The target was an ArnR1-like winged helix-turn-helix domain-containing protein from Sulfolobaceae. Its binding site ran across helical surfaces and adjoining loops, with a nearby strand at one edge. The binder was a nanobody of 126 residues.

Target sequence: MLSELKEKILSIINSYNRPVLFKDIKDQLNISTDALKRELNDLIKEGLIKKEKGRYALTEAGKKSLQR

Starting nanobody: QVQLQESGGGLVAAGGSLRLSCAASGNTSSIAIYGWYRQAPGKERELVASIFGNGLTNYADSVKGRFTISRDNAKNTVYLAMASLKPEDTAVYYCAALVPLPPDDDDEYKGAKIYWGQGTQVTVSS

Co-folded model of the target and the binder:
């Protein structure tokens, strides 16, 4: 079960349908830089997003987690 | 190109309600995220609410439980229902649409363009 904040992060990335910058996510949330960094690190550890060339994208697991 | 037209602003007494509308036109299928922002005199523009591609929403803490963002995809219209209004909600409210830019020759993400409406004034009297 994803937290509300993690679900919002995945939904934002999914809306762009391509790899996005940290700023692209942060600008759509009212949270601190440190809070977003922690959530993104958790999502990477959980295998729901990946970071490549300074950009974040959903993994296949991440995409499936939004399909209920 | 995307054009946004806000309506529904005005003067309302504290505790009252108001509903803003934002009609989108042009290349609306390219819009990834809709948002409502506001700017009070002497302050920076701040995010009030967003609605994402899958319908999930986000709200500023100051408006949670009082404001509701929604959209009607058939009409390409986004709404902001505002209830329990306070004088602190007085601001110009802007509709925004985020459109991802096409990747360049290296398939590299180049960001998004934000299209803004003209703004609509909301004034909450005490």
């Amino acid at each position: 079960m994803l937290s509300e904040l993690k679900e919002k992060i995945l939904s934002i990335i999914n809306s762009y349908n391509r790899p996005v910058l940290f700023k692209d996510i942060k600008d759509q949330l009212n949270i601190s830089t440190d809070a977003l960094k922690r959530e993104l690190n958790d999502l990477i550890k959980e295998g729901l997003i990946k970071k490549e060339k300074g950009r974040y994208a959903l993994t296949e697991a991440g995409k499936k987690s939004l399909q209920r | 190109q995307v054009q946004l037209q806000e309506s529904g602003g005005g003067l309302v007494a504290a505790g009252g309600s108001l509903r803003l509308s934002c009609a989108a036109s042009g290349n609306t299928s390219s819009i990834a995220i809709y948002g409502w922002y506001r700017q009070a005199p002497g302050k920076e523009r701040e995010l009030v609410a967003s609605i994402f591609g899958n319908g999930l929403t986000n709200y500023a803490d100051s408006v949670k439980g009082r404001f509701t963002i929604s959209r009607d995809n058939a009409k390409n219209t986004v709404y902001l229902a505002m209830a329990s209004l306070k004088p602190e909600d007085t601001a110009v409210y802007y509709c925004a649409a985020l459109v991802p830019l096409p990747p360049d020759d290296d398939d590299e993400y180049k960001g998004a363009k934000i299209y803004w409406g003209q703004g609509t004034q909301v004034t909450v009297s005490s």

Numbering ran sequentially along each chain, without an antibody scheme. All structures, and every verdict on whether binding rose, fell or held, came from computation rather than measurement.

At the outset, the nanobody's CDR1 lay against target S15, Y16 and Q28. CDR2 met the helix bearing target K8, S11 and I12, while CDR3 reached target Y16, R18, D24 and R55.

The first step swapped L to V at position 98 in CDR3, where leucine had grazed target Y16 and Q28. With this swap, affinity was expected to increase greatly, and the design became the current lead. Valine rested against target Y16 and binder I33 gained target I12, although binder E108 lost its salt bridge to target R55. The shorter side chain probably let the surfaces settle closer.

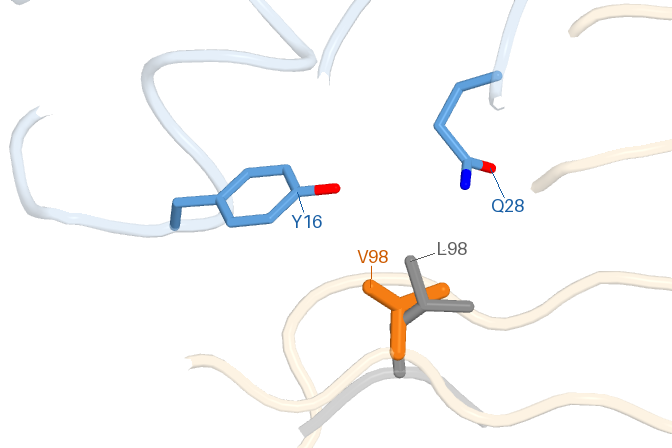
L to V at position 98 near target Y16 and Q28, with the old side chain gray, the new one orange and target residues blue. Dashes in these pictures mark polar contacts in a single prediction; the text follows the consensus of the predictions, so the two can differ.

The next step combined F to P at position 52 with P to R at position 100. The phenylalanine had covered target K8, S11 and I12, and the proline had leaned on target Y16. Predicted affinity was greatly diminished versus the current lead. Binder R100 kept Y16 and hydrogen-bonded to the target's S15 backbone, but P52 only skimmed the helix, and binder G53 lost its bond to S15. Losing the ring was a plausible cause, though the pair could not be separated.

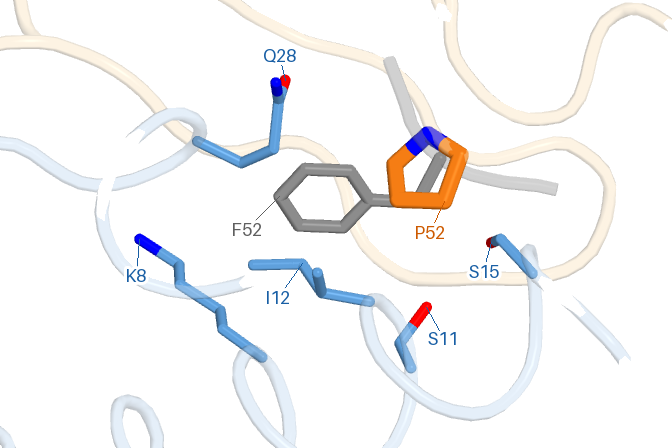
F to P at position 52, with target K8, S11, I12, S15 and Q28.

Then came N to S at position 58 in CDR2. Asparagine had touched target L29 and hydrogen-bonded to target K8, N30 and the Q28 backbone. Weaker binding was computed. Serine retained only K8, apparently being too short to bridge to the others.

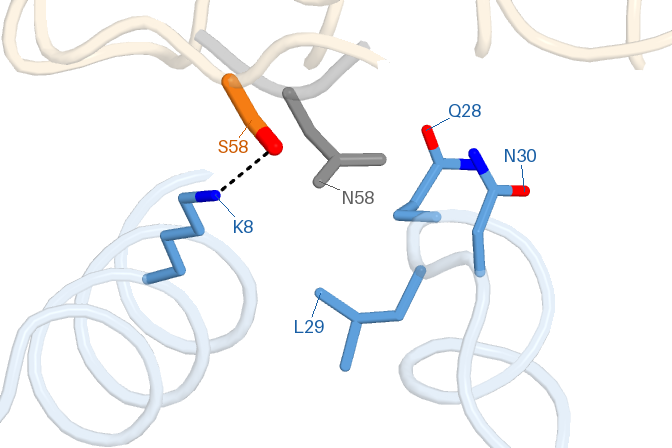
N to S at position 58, with target K8, Q28, L29 and N30.

N to Y at position 54 replaced a hydrogen-bond partner of target S11. Affinity was expected to decrease sharply. Tyrosine merely brushed target N14, and CDR1 lost contacts with target I12 and S15, suggesting that the ring could not stand in for a small polar group.

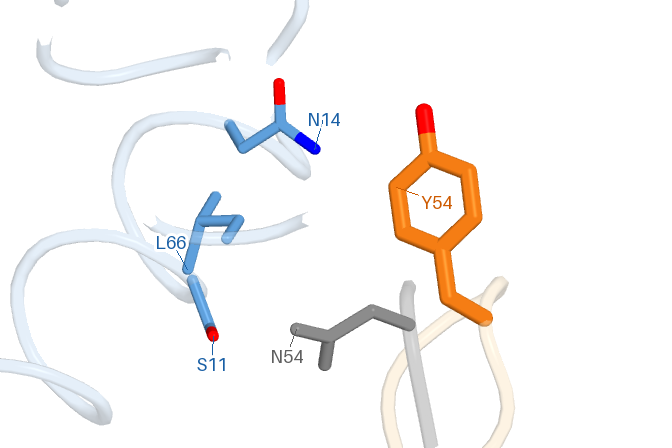
N to Y at position 54, with target S11, N14 and L66.

N to V at position 54 changed the same partner of target S11. Predicted affinity fell far below that of the current lead, and no reliable bound arrangement emerged. Valine, though compact, has no side-chain hydrogen-bonding group, so bulk alone seemed an unlikely explanation for this position's sensitivity.

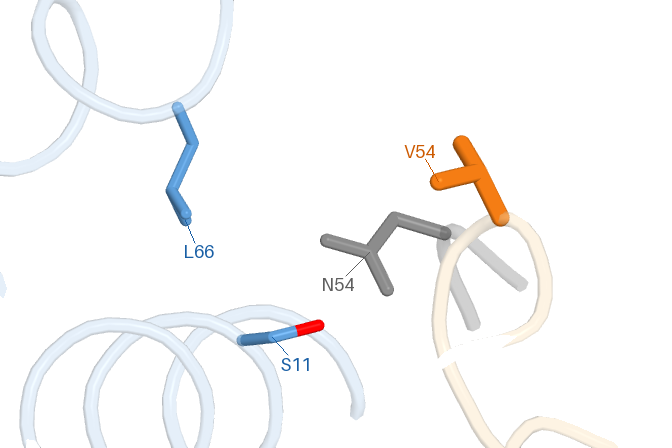
N to V at position 54, with target S11 and L66.

L to P at position 101 altered a CDR3 residue whose backbone bonded to target R18. Tighter binding was computed, and the swap joined V98 in the current lead. Proline kept the bond and also nestled against R18, while binder A32 gained target Y16 and the backbone of binder A112 bonded to target D24. Proline restricts the backbone and may have steadied a useful loop shape.

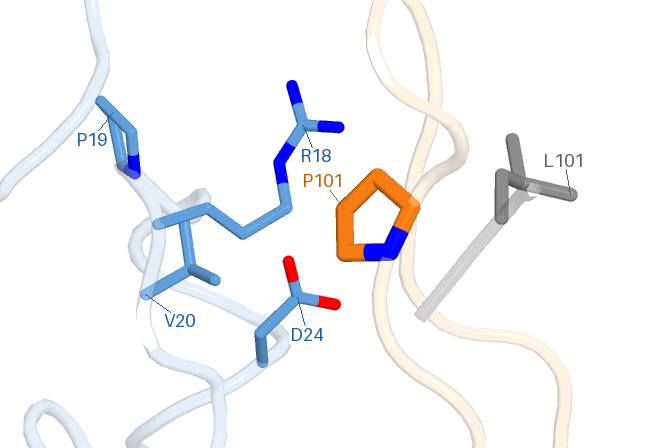
L to P at position 101, with target R18, P19, V20 and D24.

G to N at position 53 added a side chain where the binder's backbone bonded to target S15. Affinity was expected to drop steeply. The bond vanished, and binder A32 and I33 lost contacts along the same helix. Asparagine was probably too large for so close an approach.

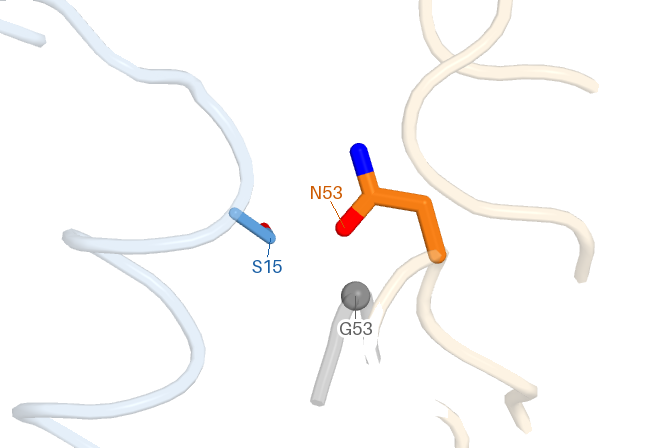
G to N at position 53, with target S15.

Another step paired T to E at position 57 with D to I at position 104. The threonine had grazed target K8, and the aspartate had no lasting contact. Predicted affinity was roughly retained, and the current lead stood. Neither replacement engaged the target further, as might be expected of peripheral positions.

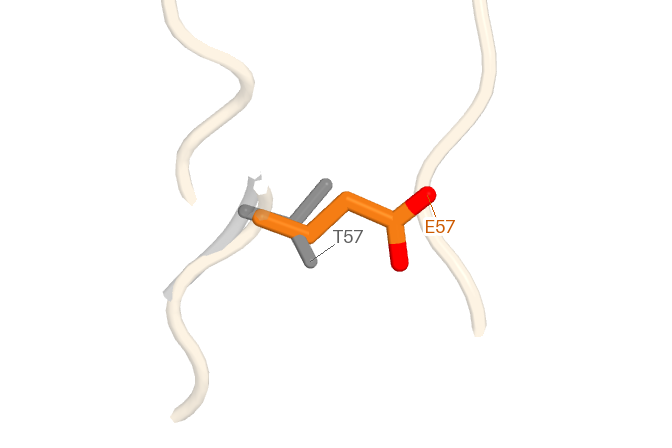
T to E at position 57, with no target residue close enough to be drawn.

G to K at position 111 changed a CDR3 residue in light contact with target L21 and D24. The computed result was weaker binding. Lysine made the same faint contacts, with no salt bridge to D24, so the contacts did not explain the decline.

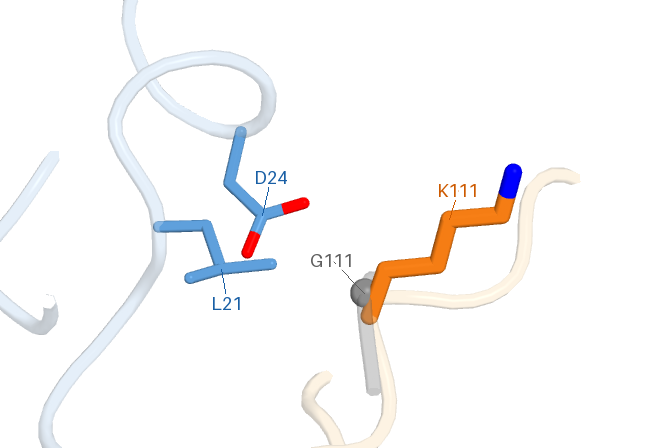
G to K at position 111, with target L21 and D24.

L to P at position 56 replaced a side chain lying across target E7, K8 and S11. A large decrease in affinity was predicted. Proline kept only a trace of contact with S11, and CDR1 loosened despite new polar contacts elsewhere. It probably lacked leucine's reach and may have distorted CDR2.

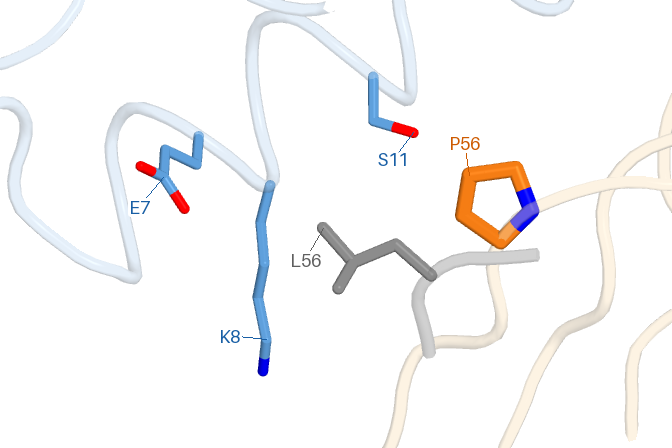
L to P at position 56, with target E7, K8 and S11.

F to L at position 52 exchanged the ring covering target K8, S11 and I12 for a branched chain. Predicted affinity was far lower than in the current lead. Leucine held S11 and I12 but lost K8, and CDR1 again shed contacts. Hydrophobicity alone seemed insufficient without the ring's breadth.

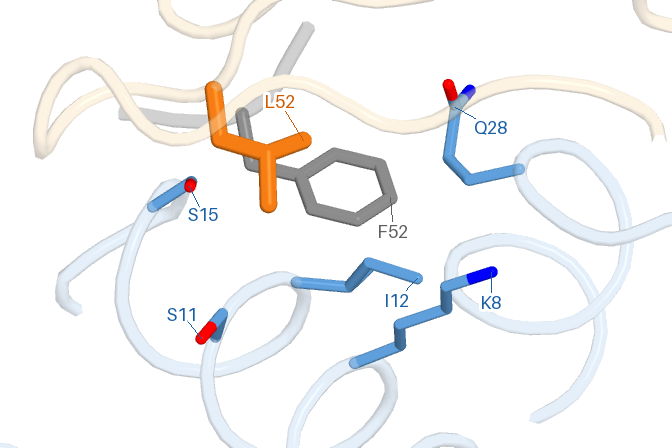
F to L at position 52, with target K8, S11, I12, S15 and Q28.

G to S at position 53 returned to the backbone bond with target S15. Computed binding was essentially unaltered, so glycine stayed. Serine preserved that bond and added its own hydrogen bond to S15. It apparently fitted where asparagine had not, though the extra contact brought no clear benefit.

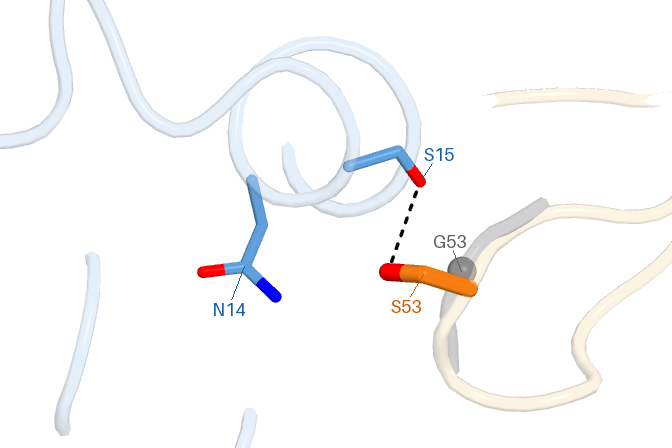
G to S at position 53, with target N14 and S15.

N to S at position 58 was then combined with I to A at position 114. The asparagine had engaged target K8, Q28, L29 and N30, and the isoleucine had brushed target D27. Affinity was expected to increase, and both swaps entered the current lead. Binder S58 held only K8, A114 had no persistent contact, and framework L47 gained target N30. Trimming position 114 may have let the nanobody reseat. However, that swap was never tried alone, and the earlier S58 design lacked P101, so the credit belonged to the combination.

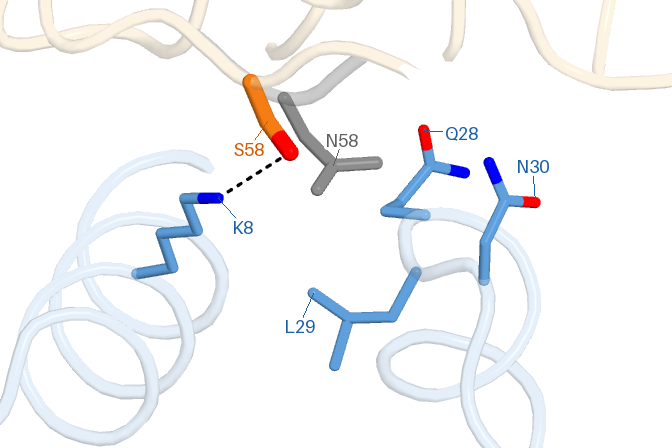
N to S at position 58, with target K8, Q28, L29 and N30.

I to Y at position 33 enlarged a CDR1 residue seated among target I12, S15, Y16 and Q28. Predicted affinity was severely diminished, and the complex could not be modelled convincingly. The space was probably too tight for tyrosine.

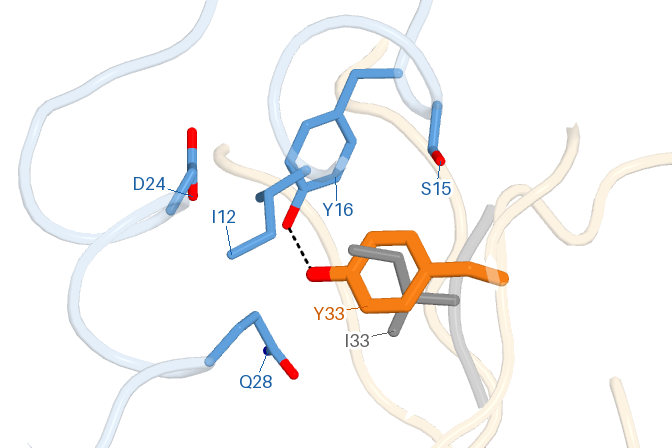
I to Y at position 33, with target I12, S15, Y16, D24 and Q28.

P to N at position 101 came with D to E at position 106. The proline's backbone had bonded to target R18, while the aspartate had formed a salt bridge with R18 and a backbone bond to target R55. Binding was computed to be about the same, and neither swap was kept. Binder N101 lost steady contact, but E106 preserved both interactions. The conserved negative charge may have been enough to hold the loop, and proline was evidently dispensable in this pairing.

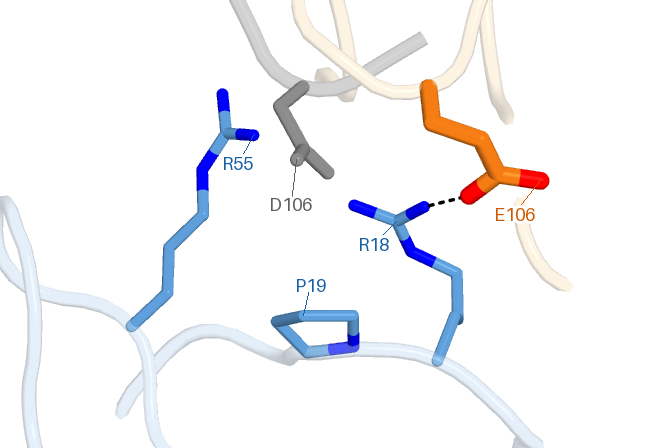
D to E at position 106, with target R18, P19 and R55.

F to E at position 52 put a charge in place of the ring over target K8, S11 and I12. Affinity was expected to decrease greatly, and no dependable binding geometry was found. Even with K8 nearby, a carboxylate was probably a poor cover for hydrophobic I12.

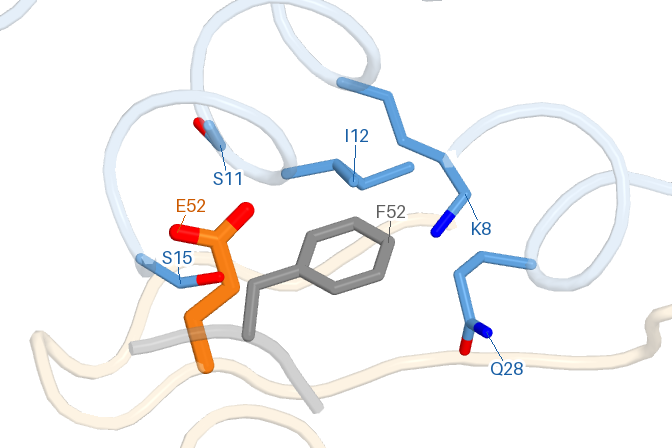
F to E at position 52, with target K8, S11, I12, S15 and Q28.

The best design overall carried S58, V98, P101 and A114. Its interface was modelled with confidence, and its predicted binding was far better than that of the starting nanobody.

Final nanobody: QVQLQESGGGLVAAGGSLRLSCAASGNTSSIAIYGWYRQAPGKERELVASIFGNGLTSYADSVKGRFTISRDNAKNTVYLAMASLKPEDTAVYYCAAVVPPPPDDDDEYKGAKAYWGQGTQVTVSS

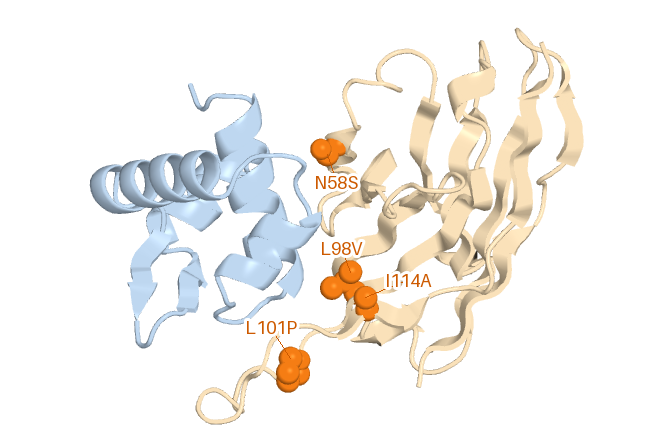
The final complex, with the target pale blue, the binder pale orange and side chains that differ from the start as orange spheres.

The predictions favored a close fit to the target helix running from E7 to Y16. On the binder, this meant an aromatic F52, a leucine's reach at 56, hydrogen-bonding N54, glycine or serine at 53, and compact hydrophobic I33 and V98 beside target Y16. Around target R18, the favored designs had proline at 101, although it was not essential, and an acidic residue at 106. Binder Y109 also contacted target R18 and D24 but was never varied. Serine at 58 was favored only in the design that also had A114 and P101.

The swaps to avoid, by these predictions, were bulkier residues at 33 and 53, tyrosine or valine at 54, proline at 56, lysine at 111, and any of the tested replacements for the ring at 52. New contacts at the edges did not make up for loosening the hold of CDR1 and CDR2 on that helix.